Designing a minibinder against a tautomerase family protein

Our target was a tautomerase family protein from Eubacteriales. Its binding site comprised a strand near the start of the chain, the helices on either side and a loop near the far end.

The target sequence was: MPHITVKLFEGRDKDTKMKLAKALQAELGRVLACGTEHVTVAVEDQNLEEWGNVYDHDIQGNPNLLLPPSYDWDAEYLSMTGKKRGCC

The first working design, with 65 residues, was: MSEFEDWADVESADITFLGPNGEPQPVFIQFRSDDPGVDDELALRALEAIIRRFLEVMKADEEEQ

Predicted starting complex, target first:
């Protein structure tokens, strides 16, 4: 079964996330030439702390990553919060 | 090599897109399939199509503000 996972920062309403999920389901069904009923989509909100886990495990530790980050999350987290990532 | 078989079935990307306030933010996008009819080339094309569609939808949503 084809599956799409999207992890992004929280802040969008449910209608927006449903619209996104349906659009990705339809596009993948088109590309694979399969019925959309065979495609599943998860849209997973992340906060600033949760993105650290995504960055460390889904991105930096991911052997299947095709497009690496264009950013340094330690630097971005510090810029956004005024605190070093993982600090007390 | 047999331990790399899952690589053909899993393609991931970390991209940056404009968020709801016009601020850049990252997104992690992953395509996964067990279907033996999905080879490496098709999996890459699928991920590319998913990324492109994601960006289109998010741009349209931003314009509704």
């Amino acid at each position: 079964m084809p599956h799409i996972t999207v992890k992004l920062f929280e802040g969008r309403d449910k209608d927006t996330k449903m619209k996104l999920a349906k659009a990705l389901q339809a596009e993948l069904g088109r590309v694979l030439a399969c019925g959309t009923e065979h495609v599943t989509v998860a849209v997973e909100d992340q906060n600033l702390e949760e993105w650290g886990n995504v960055y460390d495990h889904d991105i930096q530790g991911n052997p299947n990553l095709l497009l690496p980050p264009s950013y340094d999350w330690d630097a971005e987290y510090l810029s956004m919060t005024g605190k070093k990532r993982g600090c007390c | 090599m047999s331990e790399f078989e899952d690589w053909a079935d899993v393609e991931s990307a970390d991209i940056t897109f404009l968020g709801p306030n016009g601020e850049p933010q990252p997104v992690f996008i992953q395509f996964r399939s067990d279907d033996p009819g999905v080879d490496d080339e098709l999996a890459l094309r699928a991920l590319e199509a998913i990324i492109r569609r994601f960006l289109e939808v998010m741009k349209a949503d931003e314009e509704e503000q």

This binder laid its first strand along the target's loop, its second along the target's strand, and its helix against a largely hydrophobic surface. All the structures and binding effects here came from computational prediction, and none from an experiment.

1. We began with phenylalanine 28 to leucine, in the binder's second strand, and predicted binding was essentially unchanged. Leucine kept the backbone hydrogen bond to target Lys7 and the packing against Lys7, Val54 and Asp58, losing only Ile59. The full ring seemed dispensable, but a tie left the working design as it was.

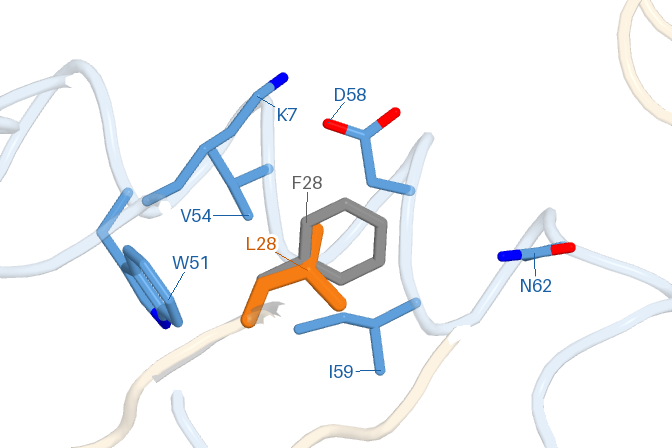
Phenylalanine 28 to leucine near target Lys7, Val54 and Ile59, with the old side chain gray, the new orange and target residues blue. The close-ups each come from a single predicted structure, whose polar contacts are dashed; some don't hold up in repeat predictions, and the text doesn't count them.

2. With phenylalanine 28 to proline, predicted affinity fell sharply. No reliable bound arrangement emerged, so there were no new contacts to inspect. Proline lacks an amide hydrogen and constrains the backbone, so it probably disrupted strand pairing at target Lys7.

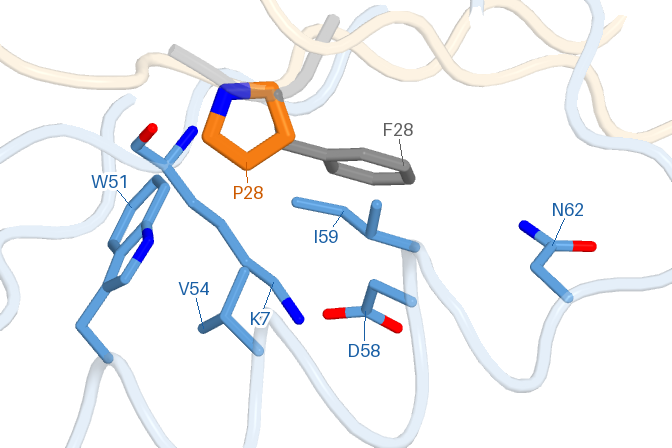
Phenylalanine 28 to proline, with target Lys7, Val54 and Asp58.

3. Leucine 42 to valine and leucine 44 to lysine, both in the binder's helix, left predicted binding about level. The shorter valine nearly lost touch with target Leu32. Lysine still rested against target Leu66, perhaps using its long hydrocarbon stem as a stand-in for leucine.

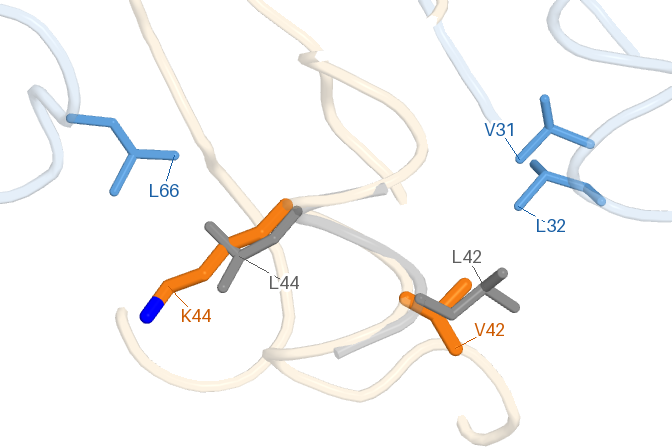
Leucine 42 to valine and leucine 44 to lysine, with target Leu32 and Leu66.

4. Aspartate 14 to alanine, paired with phenylalanine 28 to leucine, also tied in the prediction. In the first strand, alanine gave up the hydrogen bond and packing with target Tyr71 but preserved the backbone bond to Leu67. Binder Leu28 behaved as before, while binder Trp7 gained contacts that may have offset the losses.

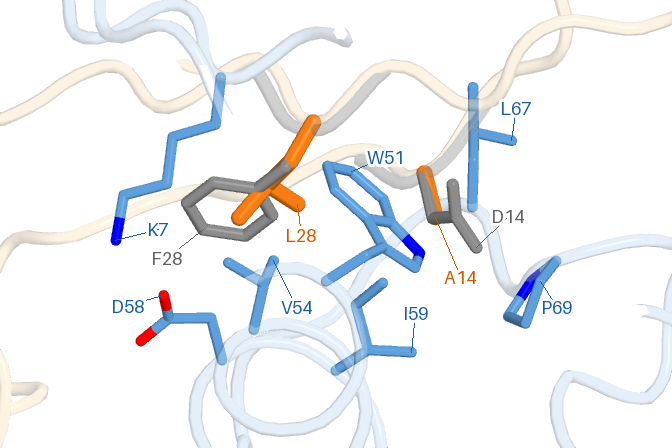
Aspartate 14 to alanine and phenylalanine 28 to leucine, with target Lys7, Ile59 and Leu67.

5. Next came phenylalanine 28 to tyrosine with arginine 53 to valine, and predicted affinity held steady. Tyrosine reproduced the old ring's contacts, and valine, on the helix, met target Ala23, Leu24 and Glu27 as arginine had. Binder Arg52 picked up a salt bridge to that glutamate.

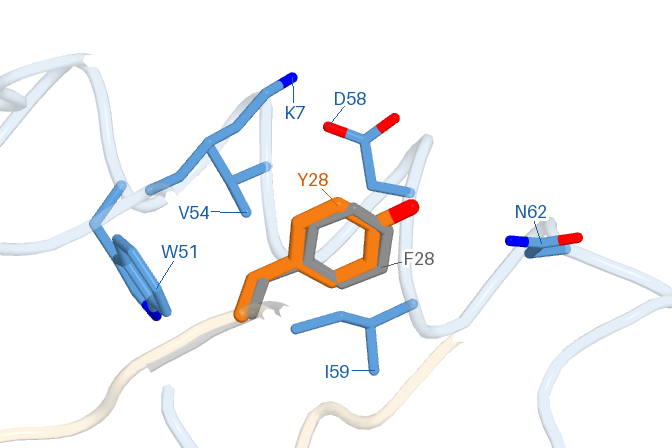
Phenylalanine 28 to tyrosine, with target Lys7, Asp58 and Ile59.

6. Proline 26 to valine made no clear difference in silico. Both residues nestled against target Phe9, Trp51 and Tyr71 from the second strand, suggesting that this aromatic cluster accepted either compact nonpolar side chain.

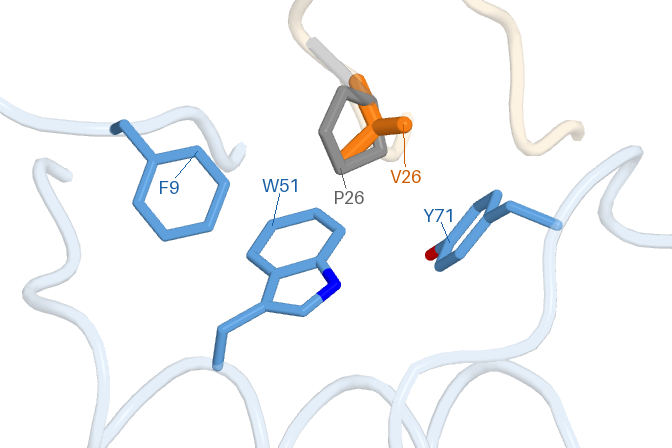
Proline 26 to valine, with target Phe9, Trp51 and Tyr71.

7. After valine 10 to glutamate, predicted binding was about the same. Valine had leaned on target Asn64 from the first strand, whereas glutamate only grazed it, so that packing probably contributed little.

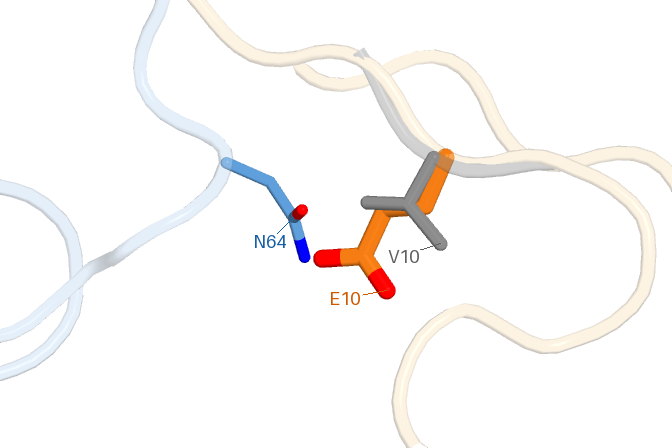
Valine 10 to glutamate, beside target Asn64.

8. Phenylalanine 28 to tryptophan with valine 57 to alanine came out even in the prediction. The larger ring added packing on target Thr5 and a hydrogen bond to the Asp58 backbone. On the helix, alanine scarcely reached target Leu20, and binder Glu64 lost its salt bridge to target Lys19. Gains and losses may have cancelled.

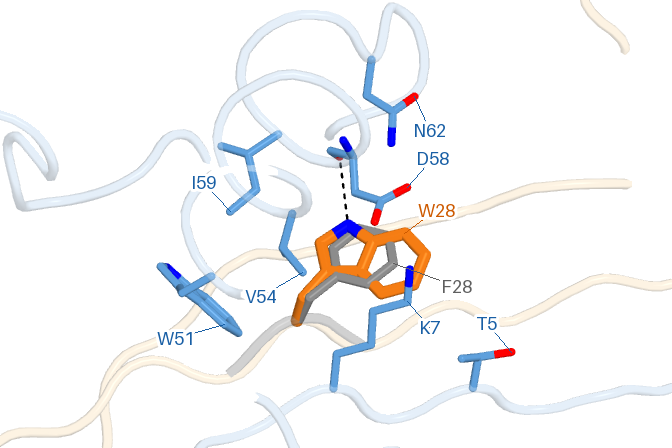
Phenylalanine 28 to tryptophan, with target Thr5, Lys7 and Asp58.

9. Alanine 13 to leucine left predicted affinity roughly where it was. Either side chain touched target Leu67 from the first strand, so the extra bulk found no new partner. Neighbouring binder Asp14 lost its backbone bond to that leucine, while binder Arg52 gained a salt bridge to target Glu27.

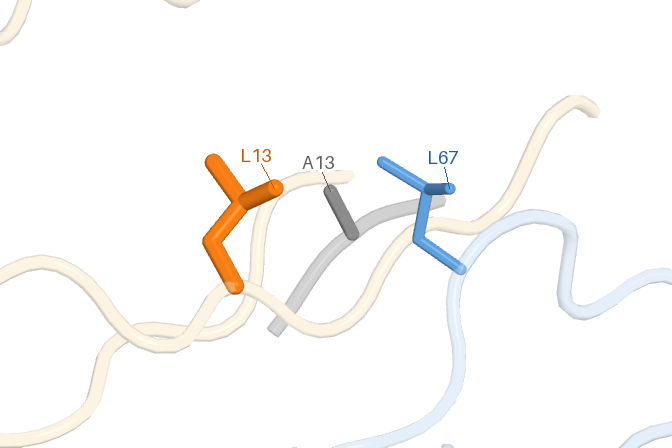
Alanine 13 to leucine beside target Leu67, with the old binder overlaid on the new pose.

10. Serine 33 to tyrosine gave a comparable predicted binder. Serine, in the second strand, had only brushed target Met1 and Pro2, and tyrosine found no lasting contact. This position apparently lay at the fringe of the interface.

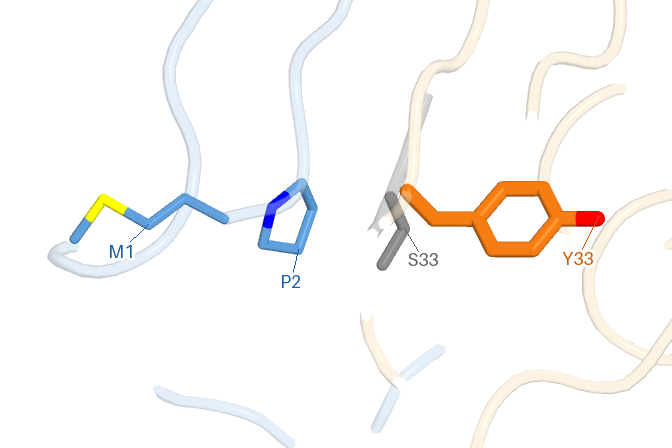
Serine 33 to tyrosine, with target Met1 and Pro2.

11. With alanine 49 to threonine, predicted binding was again unchanged. This helix position kept its contact with target Glu27 and added Val31, a reminder that an extra contact need not bring an advantage.

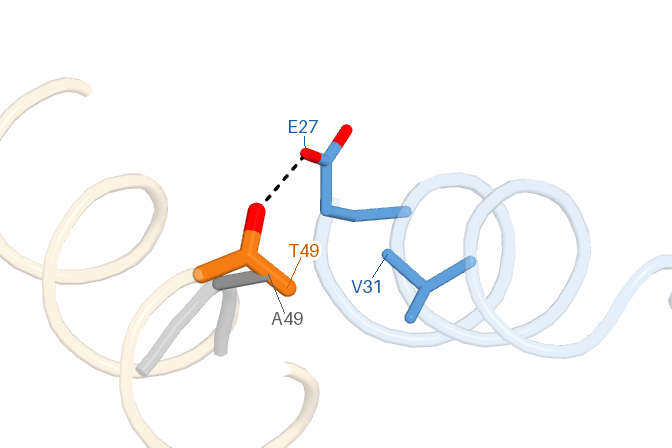
Alanine 49 to threonine, with target Glu27 and Val31.

12. Glutamate 11 to aspartate roughly matched the working design in silico. The shorter acid, in the first strand, lay against target Leu65 instead of Leu66. Binder Ser12 lost hydrogen bonds to target Asn62 and Leu66, while binder Val10 and Phe31 gained packing, possibly in compensation.

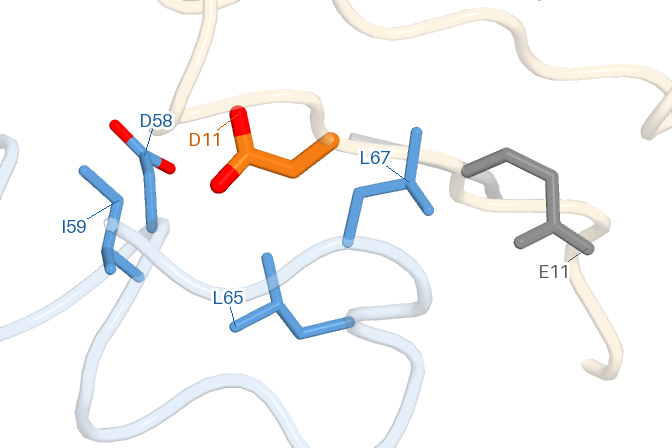
Glutamate 11 to aspartate near target Leu65 and Leu67, with the old binder overlaid on the new pose.

13. Glycine 19 to glutamate and proline 20 to aspartate had no clear effect on predicted affinity. Both original first-strand residues had skimmed target Arg12. Glutamate formed a salt bridge with it, but aspartate made no stable contact, and packing on target Phe9 and Val6 thinned elsewhere.

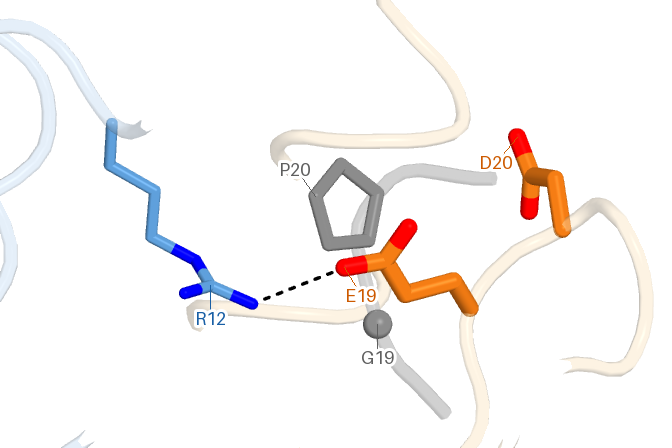
Glycine 19 to glutamate and proline 20 to aspartate, with target Arg12.

14. Isoleucine 50 to leucine with aspartate 61 to tryptophan, both on the helix, came out ahead in the prediction. Leucine kept the same hydrophobic partners, target Ile4, Leu24 and Leu28. Tryptophan retained the packing and hydrogen bond with target Thr16 and also reached Arg12. An aromatic ring can lie favorably against arginine, a plausible explanation, although neither replacement was tested alone. Both entered the working design.

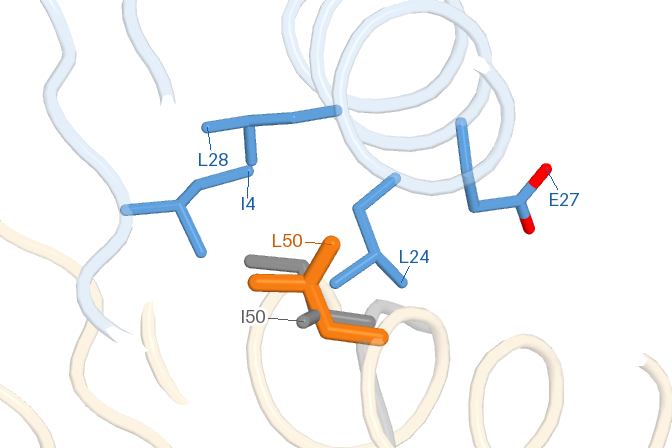
Isoleucine 50 to leucine, with target Ile4, Leu24 and Leu28.

15. With glutamate 11 to arginine, predicted affinity rose. Arginine lay against target Leu66 just as glutamate had, so its own contacts did not explain the gain. Elsewhere a few contacts disappeared, but binder Trp7 settled against target His57, Asn62 and Pro63, which may have helped. Arginine was carried forward.

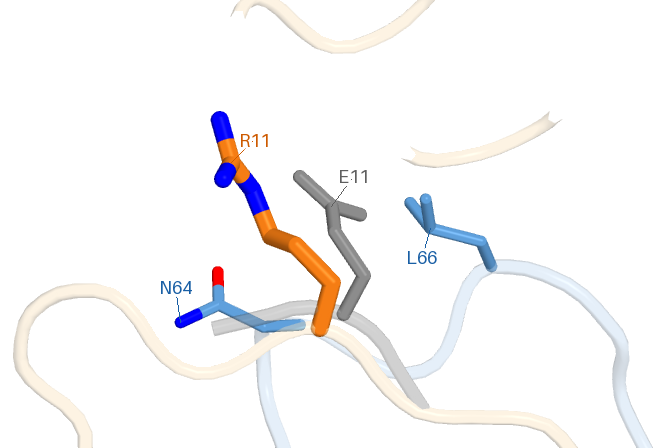
Glutamate 11 to arginine, with target Asn64 and Leu66.

16. Arginine 11 to serine, together with leucine 47 to methionine in the helix, made a poorer predicted binder. Both positions still touched target Leu66, but binder Trp7 lost its new packing even as some earlier contacts returned. That loss may have mattered, though either replacement could have been responsible, and neither was kept.

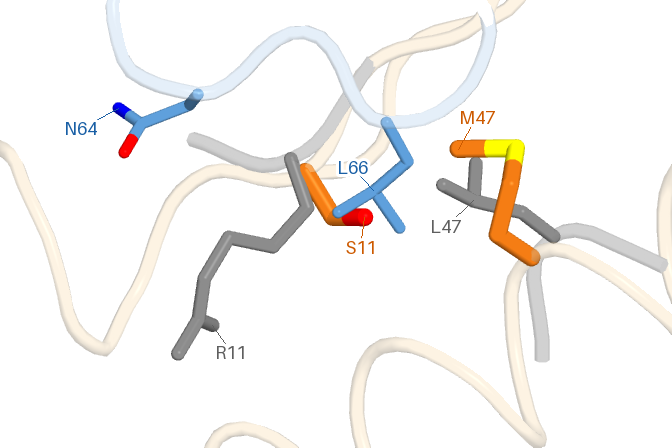
Arginine 11 to serine and leucine 47 to methionine, with target Asn64 and Leu66.

17. Phenylalanine 28 to leucine, now on the updated working design, left predicted binding essentially unchanged. Once more the contact with target Ile59 went and the backbone bond to Lys7 survived. Phenylalanine stayed.

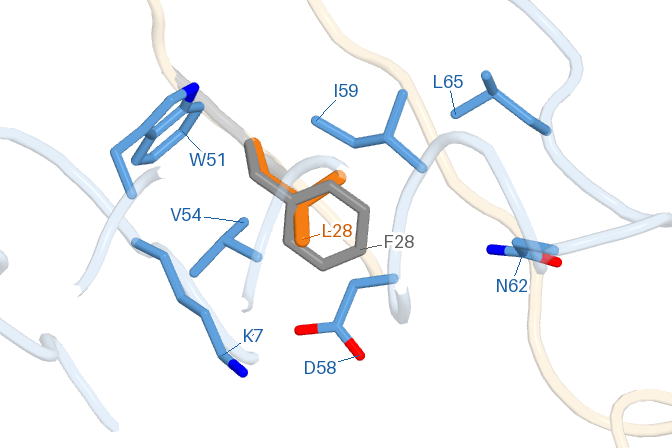
Phenylalanine 28 to leucine, with target Lys7, Val54 and Ile59.

18. Glutamine 30 to isoleucine with leucine 44 to aspartate underperformed by a wide margin in silico. Isoleucine kept the second strand's backbone bond to target Thr5 and added packing there. Leucine had rested on target Leu67, whereas aspartate hardly reached Leu66, and binder Trp7 again lost its packing. A short, charged side chain probably suited those leucines less than lysine's long stem had, but the two replacements were not separated. Both were discarded.

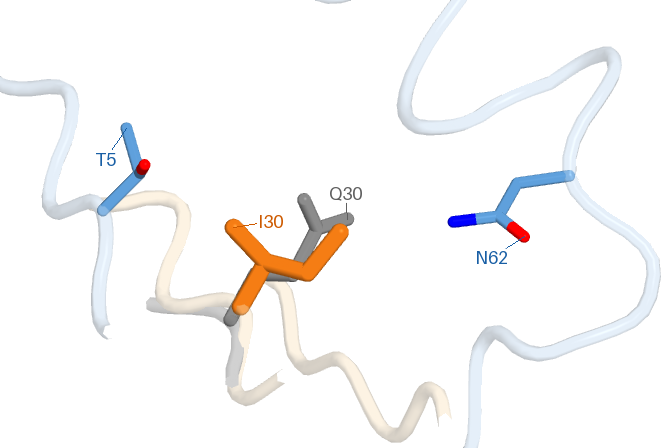
Glutamine 30 to isoleucine, with target Thr5 and Asn62.

The best design overall thus carried glutamate 11 to arginine, isoleucine 50 to leucine and aspartate 61 to tryptophan. It was a better predicted binder than the start, with a confidently modelled interface.

Its sequence was: MSEFEDWADVRSADITFLGPNGEPQPVFIQFRSDDPGVDDELALRALEALIRRFLEVMKAWEEEQ

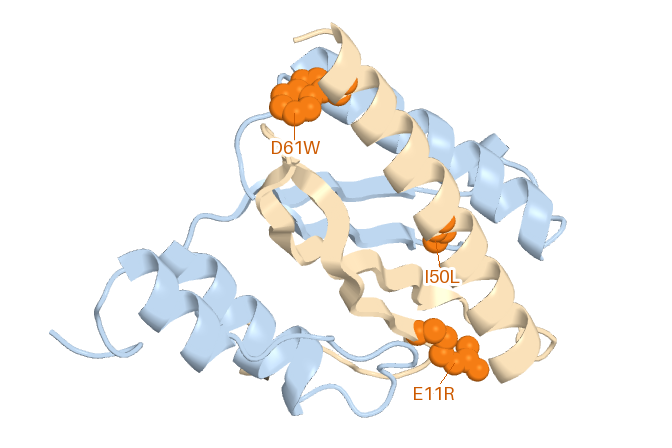
The final complex, with the target pale blue, the binder pale orange and side chains that differ from the start as orange spheres.

So what did this target want? The predictions favored a foundation of backbone pairing: binder positions 28, 30 and 32 along target Lys7, Thr5 and His3, and positions 12 and 14 along the target loop from Asn64 to Leu67. Position 28 accepted leucine or an aromatic ring, and position 26 a compact nonpolar residue.

On the binder's helix, the favored design placed hydrophobic Leu50 against target Ile4, Leu24 and Leu28, and Phe54 against target Leu8 and Leu20. Binder Trp61, introduced together with Leu50, covered target Arg12 and Thr16. At position 11 the predictions preferred arginine to an acid, accompanied by binder Trp7 packing around target His57 and Pro63.

They argued most directly against proline at position 28. They also disfavored isoleucine 30 combined with aspartate 44 and, less strongly, serine 11 combined with methionine 47. Simply adding bulk at positions 13, 33 or 49 brought no predicted benefit.